The target is a LexA repressor DNA-binding domain-containing protein from Streptomyces.

Target sequence: MAADHLTERQVSILRCITEWIAEYGEGPTIREIGKSVGLSSTSSVAYQLRRMEQAGVITRTGRQWRSCRLGN

Starting nanobody, numbered sequentially along the chain: EVQLVESGGGLVQAGGSLRLFCAASGFTISGSLMAWLRQAPGKRREWVATIITEELTQYADSVKDRFTISRDNAKNTVSLQMNSLKPEDTAIYFCARGNDIPYFNDPDKMDYWGQGTQVTVSS

Co-folded model of the target and the binder:
Amino acid sequence: MAADHLTERQVSILRCITEWIAEYGEGPTIREIGKSVGLSSTSSVAYQLRRMEQAGVITRTGRQWRSCRLGN
Amino acid sequence: EVQLVESGGGLVQAGGSLRLFCAASGFTISGSLMAWLRQAPGKRREWVATIITEELTQYADSVKDRFTISRDNAKNTVSLQMNSLKPEDTAIYFCARGNDIPYFNDPDKMDYWGQGTQVTVSS
């Protein structure tokens, strides 16, 4: 059985995005995400975000990322 | 009204298998994350598994590769297939609904709960 799952890093990114929006009203930048989760490379963050978008747990508006919320 | 009803619990020998079902009413499960949690006597409620989409599932390390969460959107039910059961799996198993994908494993973020079904694994 080859079910996909979120890695621990991806969960940290997802919570960072969600909590940032709750506090500041807009999504964090790639650099702000990287700082929050200990990734210094923006390409490493971008790779994780692309994978998470493919999994349907985040979405992109322009250059900002937002977590998807079920029940909306 | 939202309602979750668990079934399928029982007594099983160690190494055995059991399949739990959760019948949901009052909402469509495909629009929510659905989770199983369990509580053994004298212990805190423990997250077991969550299905976010048909292709995205999460499991606690203690049950990974032994348990499989699935859902049937047509029947509005969630299932938990439990294989290679151990005495440590003995607990009341609860079905729960949540909406916050980042907190798929946090009992405090679940907004509706079933009444639970007892699973007892004897050695």

All structures and binding effects here are computed rather than measured, and they may be mistaken.

The Leu56Asp/Asp100Lys mutant's affinity is estimated to be far lower than that of its parent, the starting nanobody. In the parent, Leu56 in CDR2 rests against the target's Asp4, His5 and Leu6, while Asp100 in CDR3 forms a salt bridge with target Arg69. The mutant has no reliable bound model. Each substitution would bring like charges together, so either could be responsible.

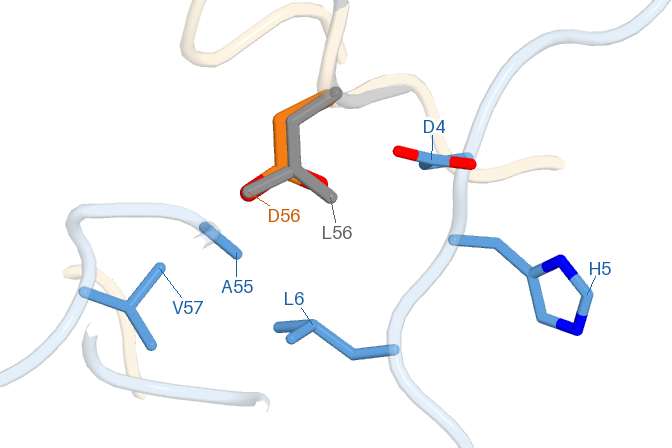
Leu56Asp laid onto the parent's pose, with the old side chain in gray, the new one in orange and target residues, including Asp4, His5 and Leu6, in blue. These views use one predicted model apiece and draw its polar contacts as dashes; only those that persist from model to model count as bonds in the text.

Ser32Tyr likely favors complex formation. The small CDR1 serine only grazes target Leu70, whereas tyrosine lies against target Gly71. Glycine leaves its backbone exposed, which may give the ring a flat place to rest. The predicted gain comes despite the loss of the binder's Asp100 salt bridge, and this mutant becomes the parent.

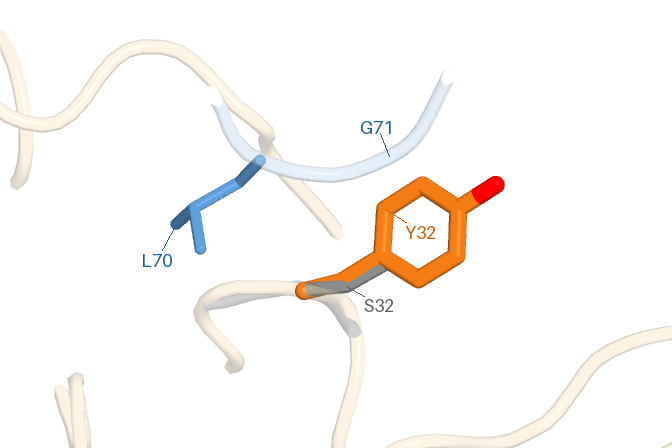
Ser32Tyr with target Leu70 and Gly71.

Computed against that parent, Gly31Asn/Asn99Trp is positive for binding. Position 31 keeps its backbone hydrogen bond to target Gly71. In CDR3, Asn99 touches target Leu70, and the larger tryptophan reaches target Arg69 as well. That extra surface may help, but the effects of the two substitutions cannot be separated. Both are carried forward.

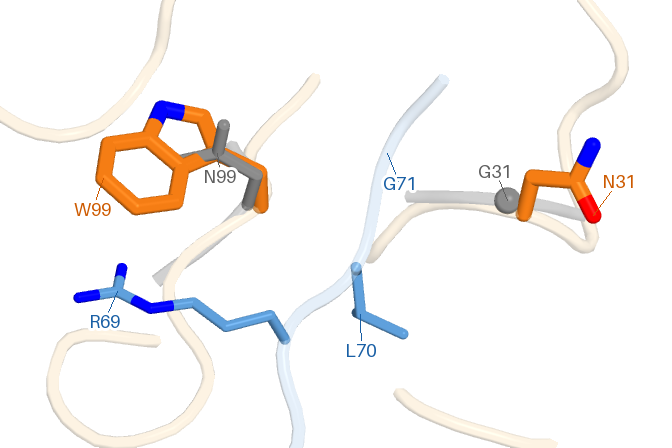
Gly31Asn/Asn99Trp with target Arg69, Leu70 and Gly71.

Gln58Lys is predicted to destabilize the complex severely. The parent's Gln58, in CDR2, lies against target His5 and Leu6 and hydrogen bonds to that leucine's backbone. With lysine, no convincing complex emerges. A neutral amide can both donate and accept hydrogen bonds, and a charged amine is probably a poor replacement here.

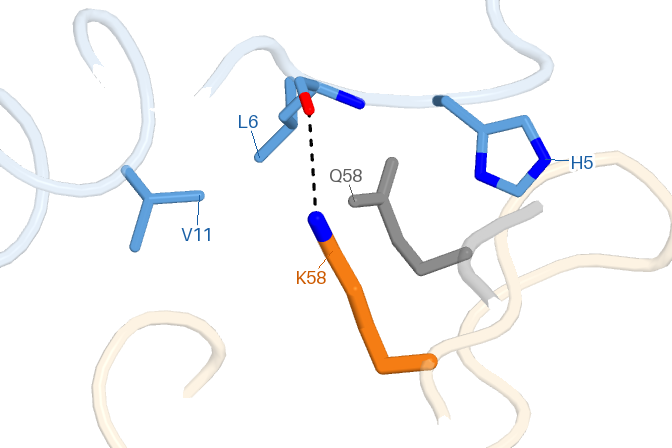
Gln58Lys with target His5, Leu6 and Val11.

The estimated affinity of Ile101Tyr/Pro102Ile is far below the parent's. These CDR3 neighbors cover a largely nonpolar patch: Ile101 meets target Val57, Cys68 and Leu70, while Pro102 meets target Leu14, Arg15 and Ser67 and hydrogen bonds to the arginine through its own backbone. The mutant cannot be placed with confidence, perhaps because of added bulk, an altered loop shape or both.

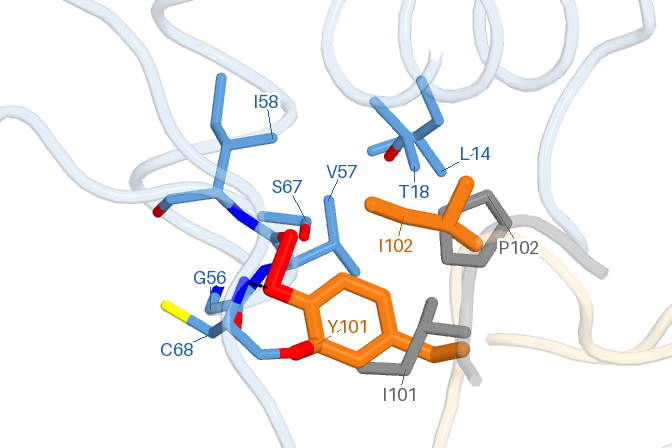
Ile101Tyr/Pro102Ile with target residues including Leu14, Thr18, Val57 and Cys68.

Pro102Leu alone likely disfavors complex formation strongly. Proline's fit against the target helix at Leu14 and Arg15 gives way to an uncertain binding arrangement. Leucine is also nonpolar, so hydrophobicity seems insufficient. Proline's compact ring restricts the backbone and may hold CDR3 in a shape that suits the helix.

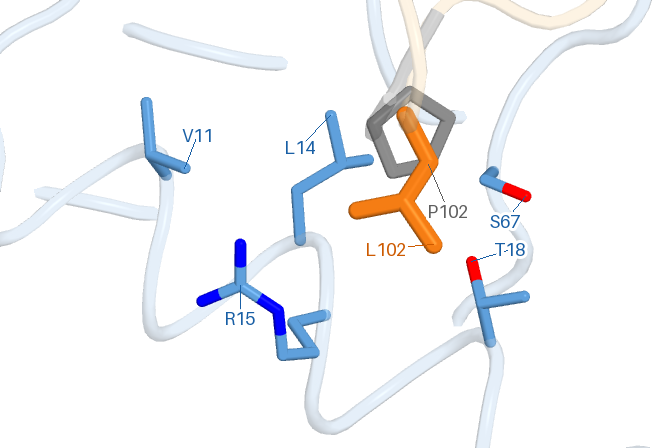
Pro102Leu with target Val11, Leu14, Arg15, Thr18 and Ser67.

For Leu56Val, the computed outcome against the parent is negative for binding. Leucine touches target His5 and Leu6. Valine keeps the target's Leu6 and picks up its Ala55 but loses its His5, and the binder's Trp99 also slips off target Leu70. The shorter, beta-branched side chain may cover this part of the target less well.

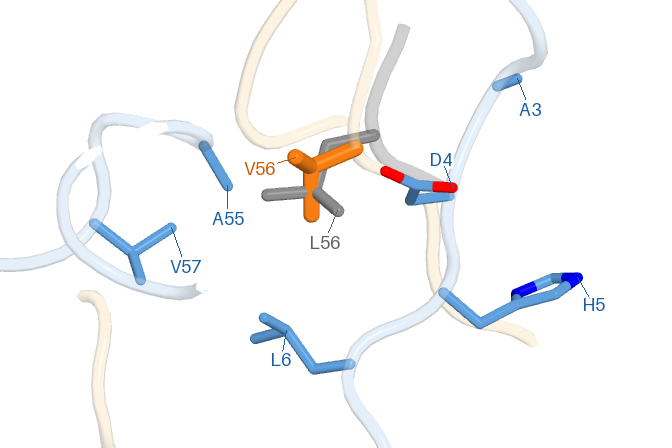
Leu56Val with target residues including His5, Leu6 and Ala55.

Leu56Val/Pro102Phe is expected to destabilize the complex greatly. It disturbs both the CDR2 contact with target His5 and Leu6 and the CDR3 contact with the target helix, and no dependable bound structure results. Valine alone has a milder predicted cost, which points to the replacement of proline as the source of the extra damage.

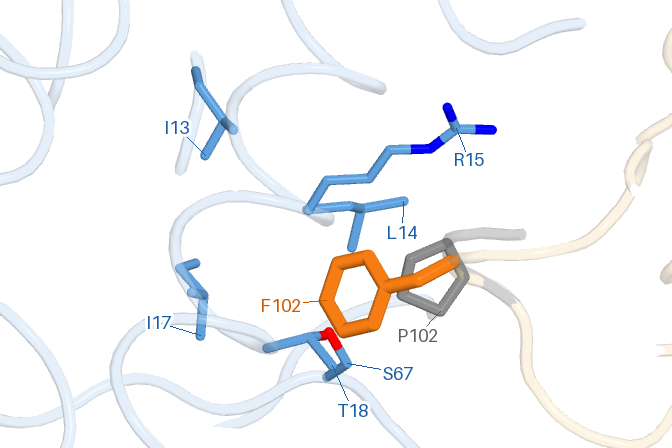
Pro102Phe laid onto the parent's pose, near target Leu14, Arg15 and Thr18.

The Ile101Val mutant's affinity is estimated to be lower than the parent's. Valine still reaches target Val57 and Leu70 but no longer target Cys68. Nearby, the binder's Trp99 trades its packing against target Leu70 for a backbone hydrogen bond. Being one carbon shorter, valine probably fills this nonpolar site less completely.

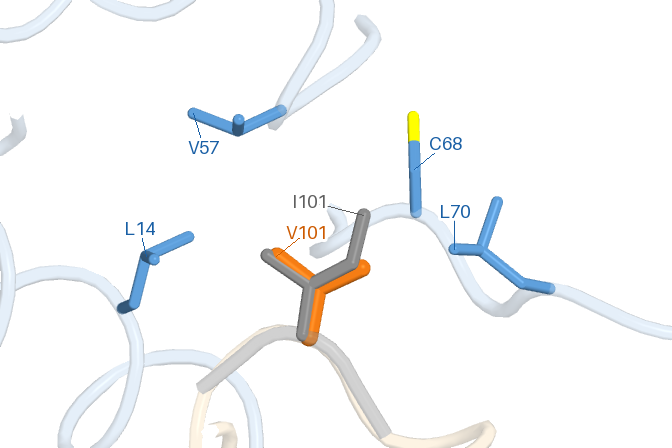
Ile101Val with target Leu14, Val57, Cys68 and Leu70.

Glu55Arg/Ile101Val likely disfavors complex formation. Glu55 in CDR2 only brushes target Ala2, Ala3 and Asp4, while Arg55 makes a backbone hydrogen bond to that aspartate, which the binder's Leu56 now touches too. However, valine again misses target Cys68, and the binder's Trp99 and Pro102 lose their packing against target Leu70 and Ser67, respectively. The added CDR2 contacts apparently do not make up for the CDR3 losses.

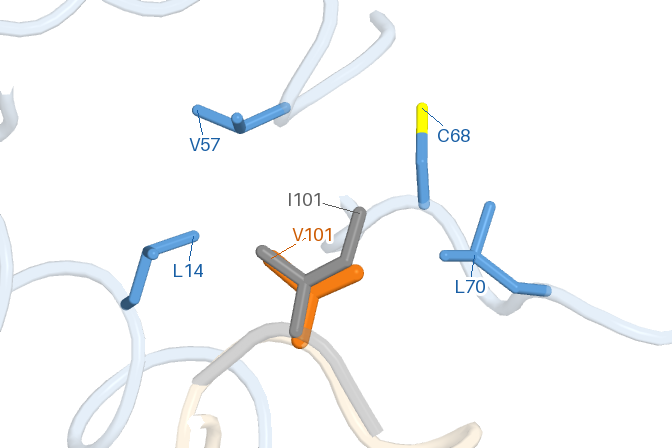
Ile101Val in the double mutant, with target Leu14, Val57, Cys68 and Leu70.

Computed against the parent, Asn31Asp/Asp100Ser is strongly negative for binding. Asn31 bonds to target Gly71 backbone to backbone, and Asp100 has no consistent partner in this parent. The mutant yields no trustworthy complex. The contacts do not explain why, since neither original side chain has an evident role at the interface.

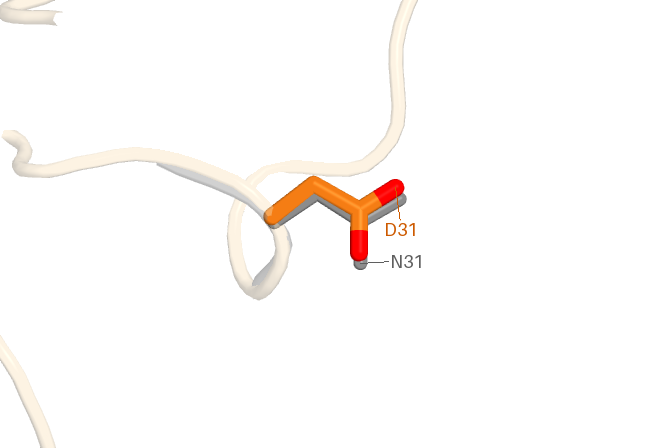
Asn31Asp laid onto the parent's pose, with no target residue close enough to be drawn.

The predicted outcome of Tyr32Phe/Gln58Leu is a much less stable complex. Phenylalanine keeps the ring that lies on target Gly71 but drops its hydroxyl, and leucine cannot make glutamine's side-chain hydrogen bond to target Leu6. The binding mode is left unresolved. Losing that bond would fit the Gln58Lys result, although the missing hydroxyl could also matter.

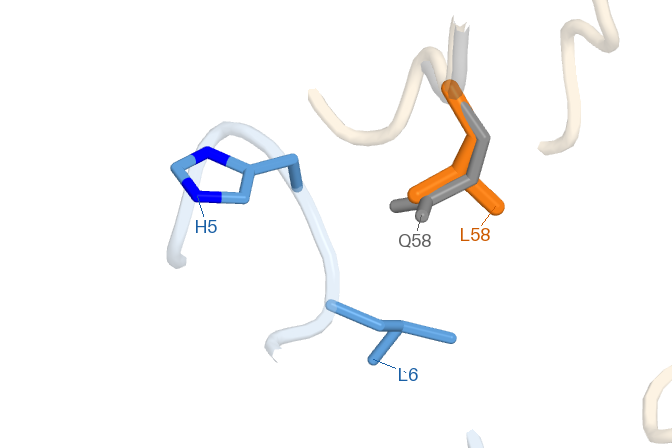
Gln58Leu laid onto the parent's pose, with target His5 and Leu6.

The affinity of Tyr103Asp is estimated to be far below the parent's. Tyr103 in CDR3 lies along target Arg15 and hydrogen bonds to target Glu19, whereas the mutant finds no well-defined position. Aspartate might seem a good partner for arginine, but it lacks the ring's surface and reach, and the glutamate may repel it.

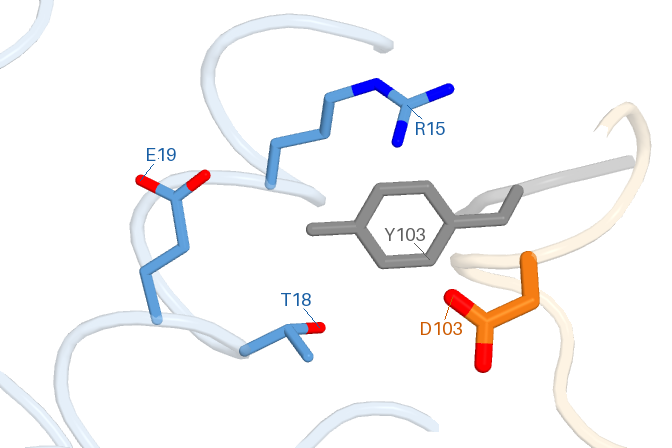
Tyr103Asp with target Arg15, Thr18 and Glu19.

Tyr103Asn/Asn105Gln likely disfavors complex formation by a wide margin. It removes the same ring and lengthens the binder side chain at 105, which hydrogen bonds to target Arg15. Again there is no reliable bound model. Asparagine is neutral, so charge repulsion cannot explain both mutants at 103. Loss of the tyrosine could, though Gln105 may contribute here.

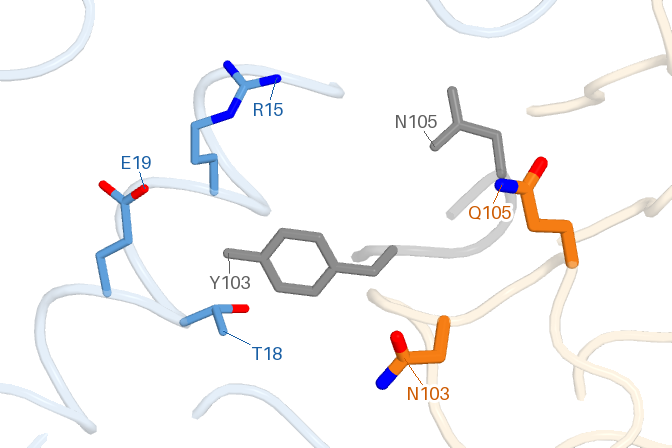
Tyr103Asn/Asn105Gln with target Arg15, Thr18 and Glu19.

For Tyr32Val/Pro102Tyr, the computed effect on binding is strongly negative relative to the parent. The nanobody adopts a different pose. In place of proline's contacts with target Leu14 and Arg15, Tyr102 meets target Ile17, Ile21, Arg66 and Ser67 and hydrogen bonds to the backbone of target Trp65. Val32 only skims target Leu70, without the ring's contact with target Gly71. The new contacts may simply reflect a bulky residue displacing the binder.

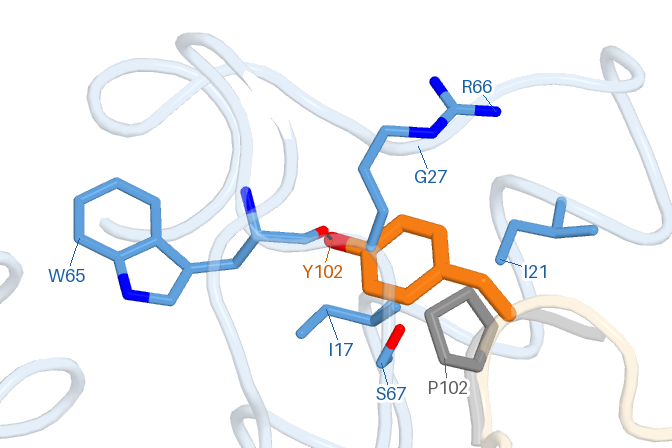
Pro102Tyr with the parent laid onto the new pose, near target Ile17, Ile21, Trp65, Arg66 and Ser67.

Thr57Asn is predicted to destabilize the complex greatly. This CDR2 position keeps its backbone hydrogen bond to target Asp4 and even gains a contact with target Ala3, while the binder's Trp99 comes away from target Leu70. These small shifts do not account for so large a drop. One possibility is that beta-branched threonine better supports an extended backbone.

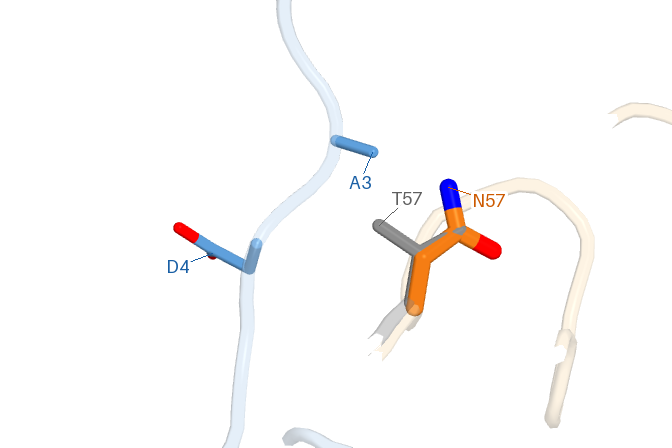
Thr57Asn with target Ala3 and Asp4.

Glu55Asn/Leu56Tyr has a much lower estimated affinity than the parent. Glu55 makes only glancing contact with the target's N-terminal residues, but Leu56 sits directly against target His5 and Leu6. No credible complex is found for the mutant. Tyrosine may be too large for leucine's place, although the pair does not isolate its effect.

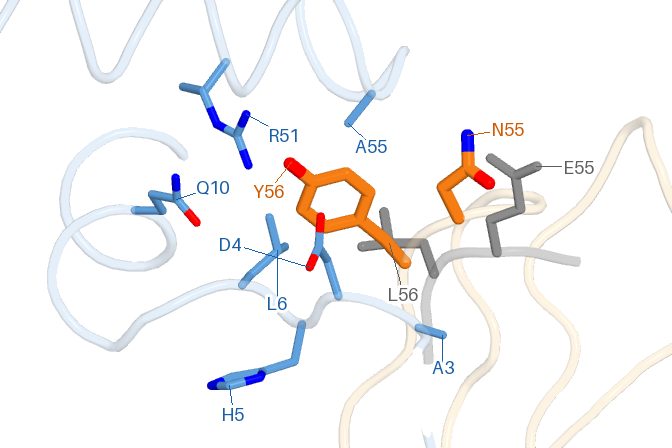
Glu55Asn/Leu56Tyr with target residues including Ala3, Asp4, His5 and Leu6.

Asn31Tyr/Ile101Arg is likely to hinder complex formation severely. In the parent, Asn31 makes a backbone bond to target Gly71, and Ile101 nestles among target Val57, Cys68 and Leu70. The mutant's placement is uncertain. Burying a long, charged arginine in that nonpolar patch is a plausible cause, but the tyrosine cannot be cleared.

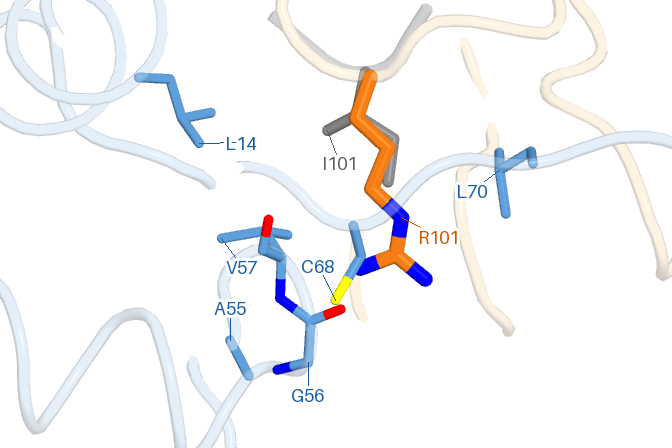
Ile101Arg laid onto the parent's pose, near target Val57, Cys68 and Leu70.

Computed against the parent, Trp99Asn/Asp100Ser is positive for binding, and both substitutions are kept. The restored Asn99 touches target Leu70 without tryptophan's reach to target Arg69. Ser100, like the aspartate it replaces, has no steady partner, and the binder's Ile101 loses contact with target Cys68. The contacts therefore do not explain the gain, and they caution against blaming Ile101Val on that cysteine contact alone. Since serine is tolerated here, Asp31 looks the likelier problem in Asn31Asp/Asp100Ser, though the two mutants also differ at position 99.

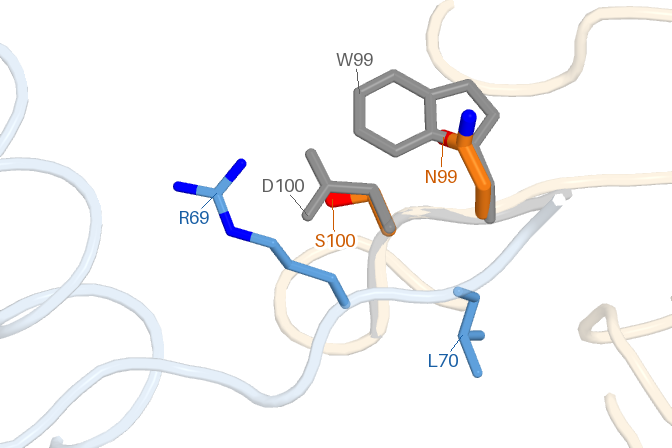
Trp99Asn/Asp100Ser with target Arg69 and Leu70.

This mutant is the best of the series. It differs from the start by Gly31Asn/Ser32Tyr/Asp100Ser and is predicted to bind far better, with moderate confidence in the modelled interface.

Final sequence: EVQLVESGGGLVQAGGSLRLFCAASGFTISNYLMAWLRQAPGKRREWVATIITEELTQYADSVKDRFTISRDNAKNTVSLQMNSLKPEDTAIYFCARGNSIPYFNDPDKMDYWGQGTQVTVSS

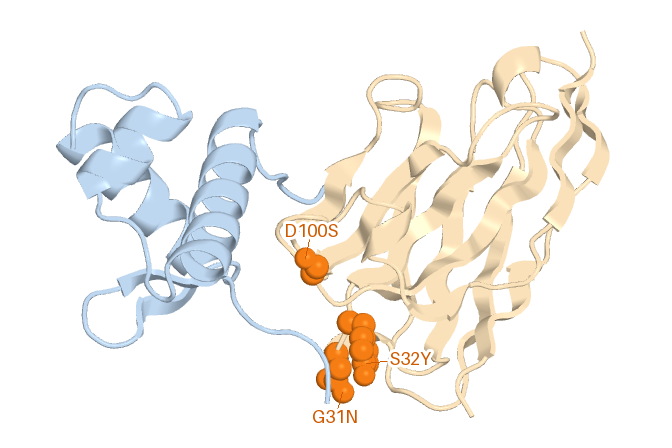
The final complex, with the target in pale blue, the binder in pale orange and the side chains that differ from the start as orange spheres.

The predictions favor a binder whose CDR3 fits closely against the target helix and the nonpolar patch beside it. That means isoleucine at 101 for target Val57 and Leu70, proline at 102 for target Leu14, Arg15 and Thr18, and tyrosine at 103 to lie along target Arg15 and reach target Glu19. The binder's Phe104 covers target Val11 and its Asn105 hydrogen bonds to target Arg15, though neither is tested alone.

In CDR2, they favor Leu56, Thr57 and Gln58, which hold the target's Asp4 to Leu6 stretch with a medium-sized nonpolar side chain, backbone pairing and a neutral amide. In CDR1, they favor tyrosine at 32 against target Gly71, flanked by a backbone hydrogen bond from position 31 and by Leu33 resting on target Leu70. Small polar residues suffice at binder positions 99 and 100, with no apparent need for a salt bridge to target Arg69.

The changes to avoid, on these predictions, are replacing the binder's Pro102 or Tyr103, shortening its Leu56 or Ile101, giving up the amide at 58 and putting asparagine at 57. Charged or aromatic residues at 56 and 101 also look unfavorable, although that evidence comes only from double mutants.